Interviewer: The target is the Fe-S cluster assembly protein HesB from Actinomadura, possibly a single domain of it, and the binder is a nanobody.

Target sequence: MLTLTDDAVTAISAMIAKPELPPRSGLRIAPREDDPESFFLILTSDPAPDDHVIDENGARIFLEPRAAKALADKSLHVRADGGGAIAFTLT

Starting design: QVQLVESGGGLVQAGDSLRLSCAASGRTDSILAMGWFRQAPGKERERVASIMLSNGYTDYADSVKGRFTISRDNAKRTLYLQMNTLKPEDTAVYYCAALDTRLQSYWGQGTQVTVSS

Structure prediction before any mutation:
Amino acid sequence: MLTLTDDAVTAISAMIAKPELPPRSGLRIAPREDDPESFFLILTSDPAPDDHVIDENGARIFLEPRAAKALADKSLHVRADGGGAIAFTLT
Amino acid sequence: QVQLVESGGGLVQAGDSLRLSCAASGRTDSILAMGWFRQAPGKERERVASIMLSNGYTDYADSVKGRFTISRDNAKRTLYLQMNTLKPEDTAVYYCAALDTRLQSYWGQGTQVTVSS
Repeated sequence: MLTLTDDAVTAISAMIAKPELPPRSGLRIAPREDDPESFFLILTSDPAPDDHVIDENGARIFLEPRAAKALADKSLHVRADGGGAIAFTLT
Repeated sequence: QVQLVESGGGLVQAGDSLRLSCAASGRTDSILAMGWFRQAPGKERERVASIMLSNGYTDYADSVKGRFTISRDNAKRTLYLQMNTLKPEDTAVYYCAALDTRLQSYWGQGTQVTVSS
């Protein structure tokens, strides 16, 4: 199962706690259509019916089934990018 | 940057309807979600309704379900809150809010809604 670092839990929980978002919002991870070995991350209001759901201390992740399988031995990390932006990496 | 201006508040009687409007200007093409919030004197601000702009998903506080409807006019960059069957406990300042794709929040200055019995 995909694991989340403590920094990733902190960042994602703060992100989806924004009051403007629907209360069951989460970060969805799915394979790209043009490159299935790559993944994209997007905020969404609900999981898709077949998504695997991870909820770690308020950090909600929705894994598309192929992403759930492919990322089972990976960890989701967070780092600051140049310019102060936050980036997620899978290792 | 996003600017939000609410209008449509006022004094009404219980059972009446009101429609609030929120005009958005600036970089509105980067807005991720919008919502209506309210705050009565001496109480914490609460979410009333929200809408996710990518898919139109809406969510409502239990206290307003079935009476209030959030909607958006795609062409006019305007968010609405239709409030039907108003009750005295709906009395509050109502705020429009937006969250952009950089996770910055924008708030209007609010519009007063007063519902008398």

How does this design sit on the target?

Designer: The prediction cannot place it with confidence. Every structure and binding effect discussed here is computed, and none is measured. Residues are numbered sequentially along each chain, without an antibody numbering scheme, and each step is compared with the best design so far.

Interviewer: What comes of p.Met34Lys in CDR1, p.Asp59Leu in CDR2, and p.Leu99Val and p.Leu103Trp in CDR3?

Designer: The set is computed to be unfavorable. Neither version has a reliable placement, so contacts cannot explain why. The starting design stays.

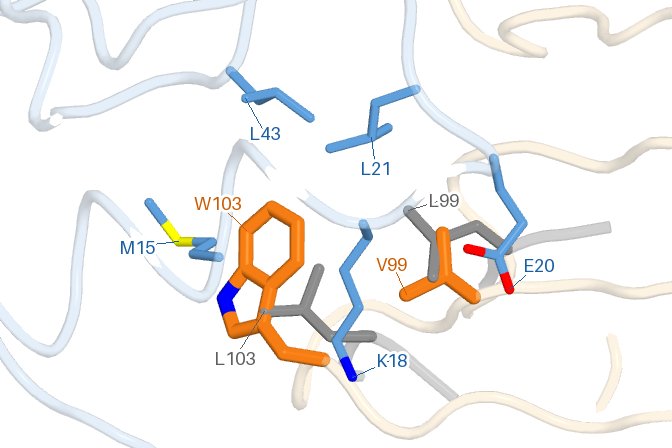
Swaps p.Leu103Trp and p.Leu99Val near target Met15, Lys18, Glu20 and Leu21, with old side chains gray, new ones orange and target residues blue. Only one of the repeated predictions is pictured each time, with dashes for its possible hydrogen bonds; some don't hold up in repeat predictions, and the text doesn't count them.

Interviewer: And p.Asn55Gln, in CDR2?

Designer: It is favored by the calculation and carried forward. The binder now has a defined pose, with Gln55 resting against Ile42 on a target strand. Glutamine keeps the amide and adds a methylene, which may give it the reach to meet that nonpolar side chain.

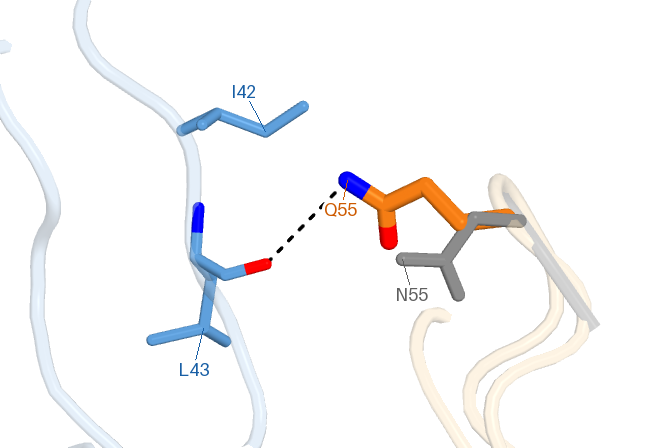
Swap p.Asn55Gln near target Ile42 and Leu43, with the old binder laid onto the new pose.

Interviewer: What about p.Leu53Ala, in the same loop?

Designer: This swap is computed to be favorable and is kept. Neither side chain touches the target consistently, but binder Ser54 gains contact with target Ile42, and binder Arg102 with target Ala85. The effect seems indirect, perhaps a smaller side chain letting the loops settle.

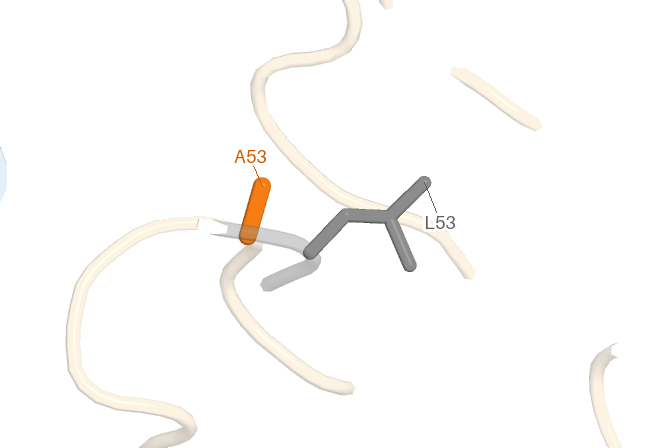
Swap p.Leu53Ala, with no target residue close enough to draw.

Interviewer: How do p.Ala33Val in CDR1, and p.Met52Leu and p.Tyr57Asn in CDR2, fare together?

Designer: The calculation favors them, and all three join the best design so far. Val33 presses against target Glu20 and Leu21, which alanine only grazed. Leu52 keeps methionine's contacts with target Pro22, Leu43 and Thr44 but gives up Leu21. Asn57 just brushes target Thr44 and Ser45, where tyrosine lay against Thr44. Fuller nonpolar packing at 33 may help, but no swap can be credited alone.

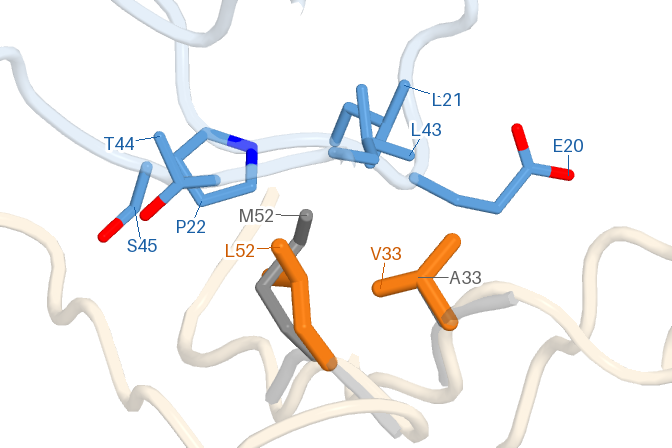
Swaps p.Met52Leu and p.Ala33Val near target Glu20, Leu21, Pro22, Leu43 and Thr44.

Interviewer: Next come p.Val33Phe, p.Gln55Ser and p.Leu103Phe.

Designer: They are strongly disfavored by the calculation and dropped. The pose becomes uncertain. Before, Val33 met target Glu20 and Leu21, Gln55 met target Ile42, and Leu103 lay on the target's helical Met15 while its backbone hydrogen-bonded to target Lys18. The rings may crowd their sites, or serine may be too short.

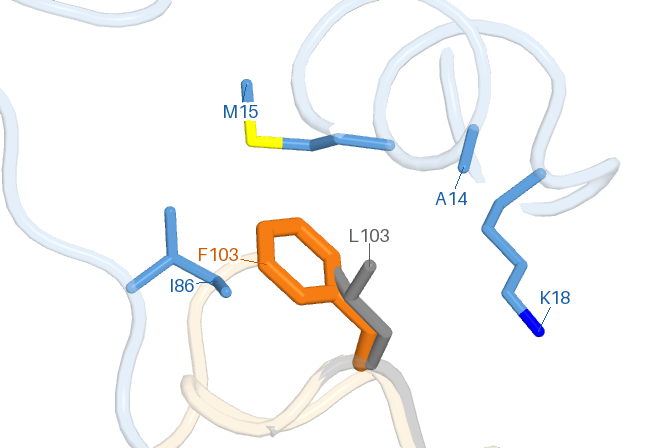
Swap p.Leu103Phe near target Ala14, Met15, Lys18 and Ile86, with the variant laid onto the earlier pose.

Interviewer: What does p.Leu99Trp do alone?

Designer: It is computed to be highly unfavorable, so leucine stays. Leu99 nestles against Lys18, Glu20 and Leu21 in a target loop, whereas the tryptophan variant has no dependable pose. Leucine suits Leu21 and the carbon stems of the charged residues, and an indole probably does not fit that space.

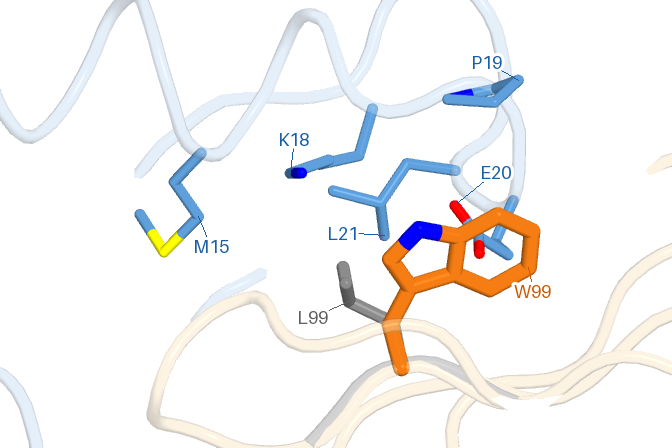
Swap p.Leu99Trp near target Lys18, Glu20 and Leu21, with the variant laid onto the earlier pose.

Interviewer: And p.Leu103Tyr?

Designer: The calculation strongly disfavors it, and it is discarded. Tyrosine still touches target Met15 and reaches target Leu43, but the backbone bond to Lys18 goes. Binder Ser54 also leaves target Ile42, and binder Thr101 loses its backbone-to-backbone hydrogen bond with target Ile86. The ring appears to win a contact by displacing others.

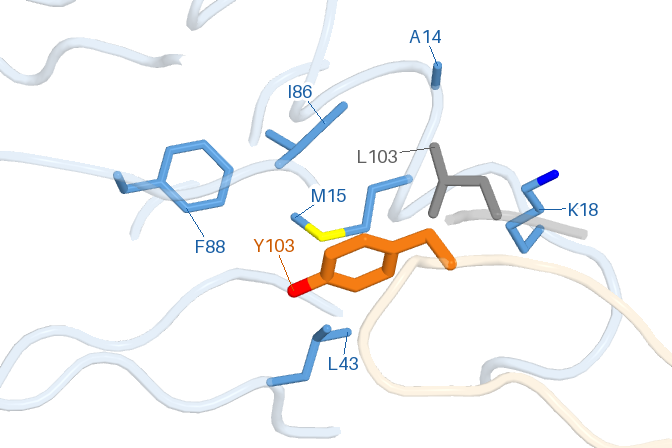
Swap p.Leu103Tyr near target Met15, Lys18, Leu43 and Ile86.

Interviewer: What happens with p.Leu52Ile?

Designer: It is computed to be very unfavorable and is not kept. Leu52 sits against target Pro22, Leu43 and Thr44; with isoleucine, the binder cannot be placed reliably. Methionine and leucine both pack here, and neither branches at the beta carbon. Isoleucine does, so shape is the likely problem.

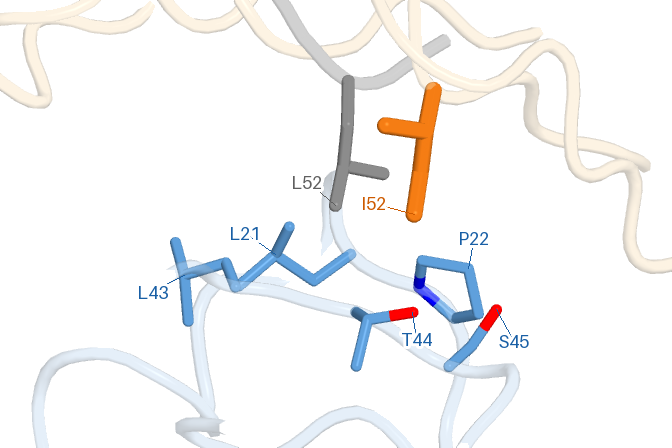
Swap p.Leu52Ile near target Leu21, Pro22, Leu43 and Thr44.

Interviewer: How about p.Arg102Tyr, in CDR3?

Designer: That is disfavored by the calculation, so arginine remains. Tyrosine preserves the hydrogen bond to the backbone of target Gly83 and the contact with Gly84, and also lies on Ala85. However, binder Thr101 again loses its backbone bond to target Ile86. A rigid ring may shift the neighboring main chain.

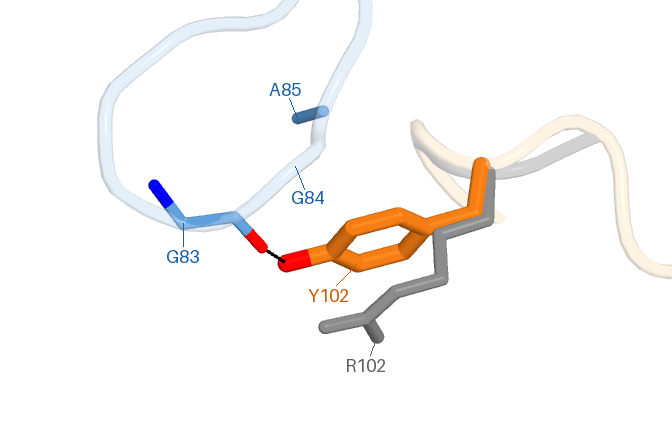
Swap p.Arg102Tyr near target Gly83, Gly84 and Ala85.

Interviewer: Suppose p.Asn57Tyr, p.Arg102Leu and p.Leu103Ile come together.

Designer: The combination is computed to be strongly unfavorable and is set aside. Tyr57 packs against target Thr44 and Asp46, more firmly than asparagine did. Leu102 covers target Gly84 and Ala85 but cannot make arginine's bond to Gly83. Ile103 touches target Met15, Lys18 and Ile86, without the backbone bond to Lys18. The added packing may not repay the lost hydrogen bonds.

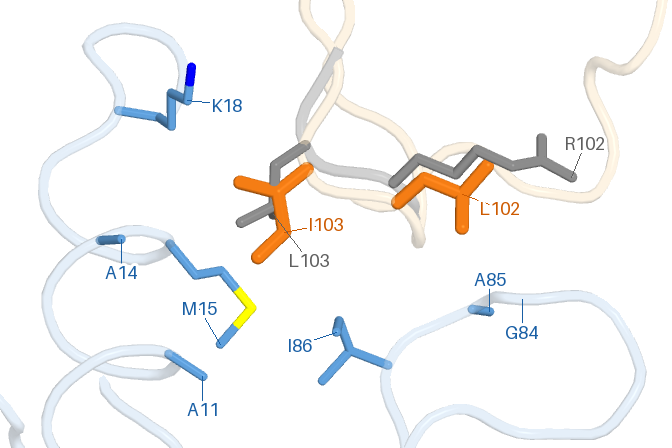
Swaps p.Leu103Ile and p.Arg102Leu near target Met15, Lys18, Gly84, Ala85 and Ile86.

Interviewer: What about p.Leu99Val by itself?

Designer: It is heavily disfavored by the calculation and rejected. Leucine's packing on target Lys18, Glu20 and Leu21 gives way to an uncertain pose. Since both larger tryptophan and smaller valine fare badly, this site seems to need a close match in length and shape.

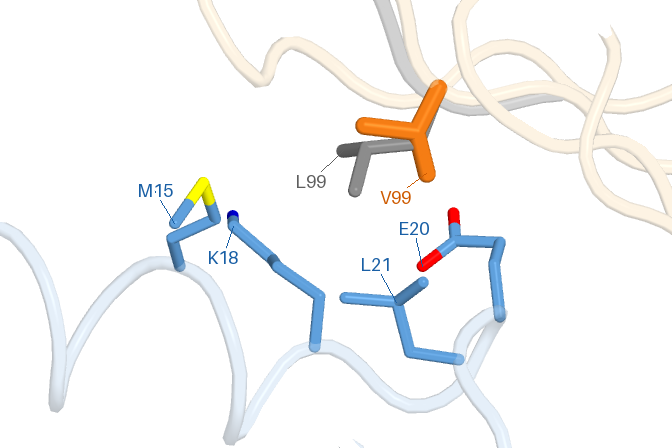
Swap p.Leu99Val near target Lys18, Glu20 and Leu21, with the variant laid onto the earlier pose.

Interviewer: Now take p.Ser50Val and p.Ser54Trp in CDR2, with p.Arg102Met and p.Leu103Thr.

Designer: These are computed to be very unfavorable, and none is retained. No trustworthy pose remains. Ser50 had touched target Pro22 and hydrogen-bonded to the Glu20 backbone, while Ser54 met target Ile42. Valine and methionine cannot replace the side-chain hydrogen bonds of Ser50 and Arg102, tryptophan adds bulk, and threonine offers target Met15 less nonpolar surface. Any of these could contribute.

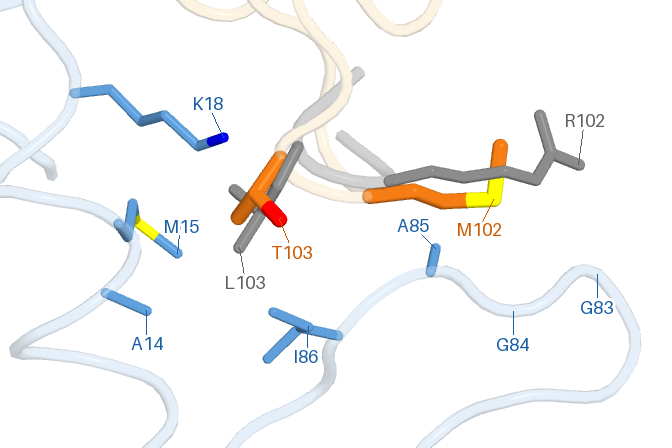
Swaps p.Leu103Thr and p.Arg102Met near target Met15, Lys18, Gly83 and Gly84.

Interviewer: And p.Asp59Glu, p.Leu99Phe, p.Arg102Lys and p.Leu103Ile?

Designer: The calculation strongly disfavors the group, leaving the best design so far unchanged. The placement turns doubtful, and with it Asp59's contact with target Pro22 and the CDR3 contacts around target Met15, Lys18 and Gly83. Charge and nonpolar character are preserved, so geometry probably matters, though no single swap is isolated.

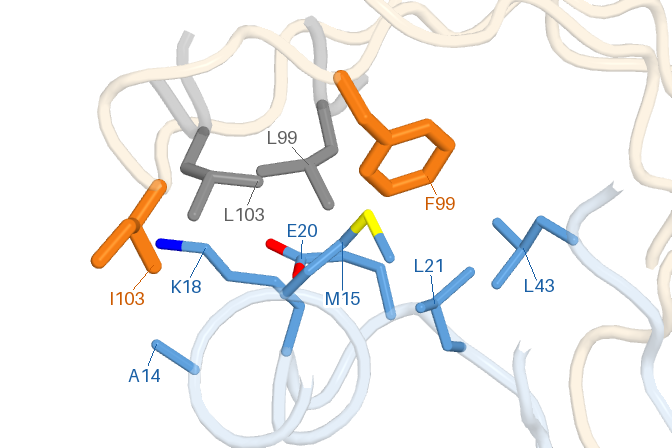
Swaps p.Leu103Ile and p.Leu99Phe near target Met15, Lys18, Glu20 and Leu21.

Interviewer: What of p.Leu32Met and p.Val33Gly in CDR1, with p.Thr101Arg and p.Gln104Glu in CDR3?

Designer: This step is computed to be favorable, and all four are carried forward. Met32 lies against target Met15 and Leu43, where leucine only skimmed Met15. Gly33 retains just a light touch on target Glu20 and Leu21, so valine's packing is dispensable in this setting. Arg101 keeps the backbone bond to target Ile86, and position 104 has no lasting contact either way.

Elsewhere, binder Ser54 gains a hydrogen bond to the target's Leu43 backbone and binder Asp59 reaches target Pro23, while the Ser50 bond to target Glu20 and the Leu103 bond to target Lys18 disappear. Flexible methionine may fit the nonpolar patch better, but the credit belongs to the set.

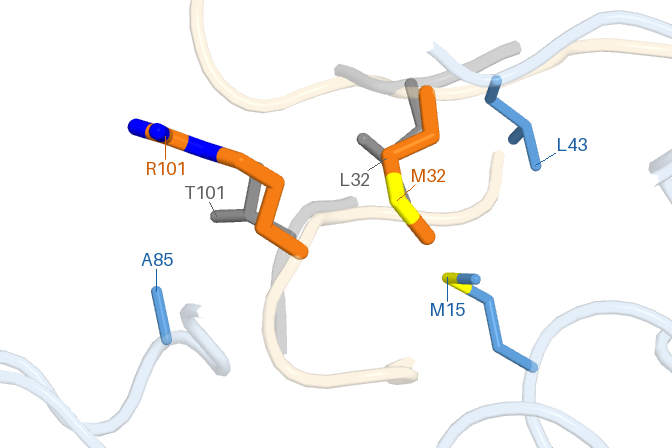
Swaps p.Thr101Arg and p.Leu32Met near target Met15, Leu43 and Ala85.

Interviewer: How does p.Gly33Glu fare?

Designer: It is strongly disfavored by the calculation, so glycine stays. The binder adopts a different pose. Instead of glycine's faint contact with target Glu20 and Leu21, glutamate packs against target Ile42 and Leu43 and hydrogen-bonds to the Leu43 backbone. A long acidic side chain near Glu20 may be incompatible with the previous arrangement.

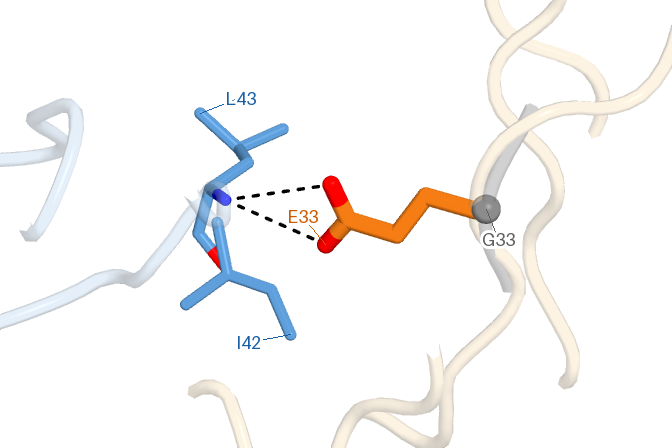
Swap p.Gly33Glu near target Ile42 and Leu43, with the old binder laid onto the new pose.

Interviewer: And p.Ser50Pro, p.Ser54Gly, p.Asp59Tyr and p.Leu99Ile?

Designer: They are computed to be highly unfavorable and are left out. There is no longer a clear pose. Proline could distort the backbone where Ser50 meets target Pro22, and glycine removes the Ser54 side chain beside target Ile42 and Leu43. Tyrosine adds bulk against target Pro22 and Pro23, and isoleucine reshapes the contact with target Lys18, Glu20 and Leu21. Their effects cannot be separated.

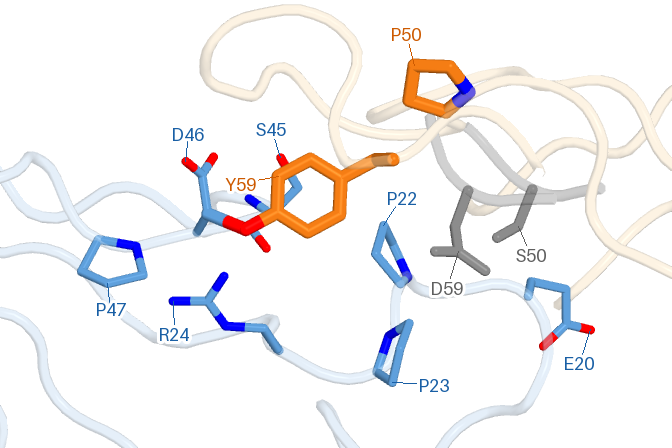
Swaps p.Asp59Tyr and p.Ser50Pro near target Glu20, Pro22 and Pro23.

Interviewer: Which design comes out best overall?

Designer: The one carrying p.Leu32Met, p.Ala33Gly, p.Met52Leu, p.Leu53Ala, p.Asn55Gln, p.Tyr57Asn, p.Thr101Arg and p.Gln104Glu relative to the start. It is computed to be far more favorable, with a confidently predicted interface.

Final design: QVQLVESGGGLVQAGDSLRLSCAASGRTDSIMGMGWFRQAPGKERERVASILASQGNTDYADSVKGRFTISRDNAKRTLYLQMNTLKPEDTAVYYCAALDRRLESYWGQGTQVTVSS

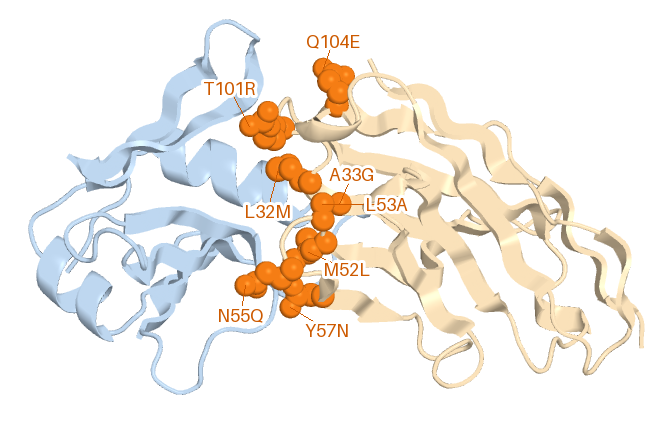
The whole final complex, with the target pale blue, the binder pale orange and side chains that differ from the start as orange spheres.

Interviewer: So what does this target want from a binder?

Designer: The predictions favor fitted, nonaromatic hydrophobic side chains at the center: binder Leu52 against target Leu21, Pro22, Leu43 and Thr44, Leu99 against target Lys18, Glu20 and Leu21, and Met32 and Leu103 on target Met15. Binder Ser50, Asp59 and framework Phe37 and Arg47 cover the target loop from Pro19 to Pro23.

Around these, they favor polar partners. Binder Ser54 and Gln55 flank target Ile42 and hydrogen-bond to Leu43 and Thr44 respectively. Binder Asn57 bonds to target Ser45 and Asp46, Ser105 to target Glu20, and Arg102 to target Gly83, while the main chain at 101 pairs with target Ile86.

They favor keeping binder positions 33 and 53 small, and avoiding glutamate at 33, beta-branching at 52 and 99, and aromatic rings at 99, 102 and 103. Extra packing is not predicted to pay when it costs the backbone pairing with target Ile86.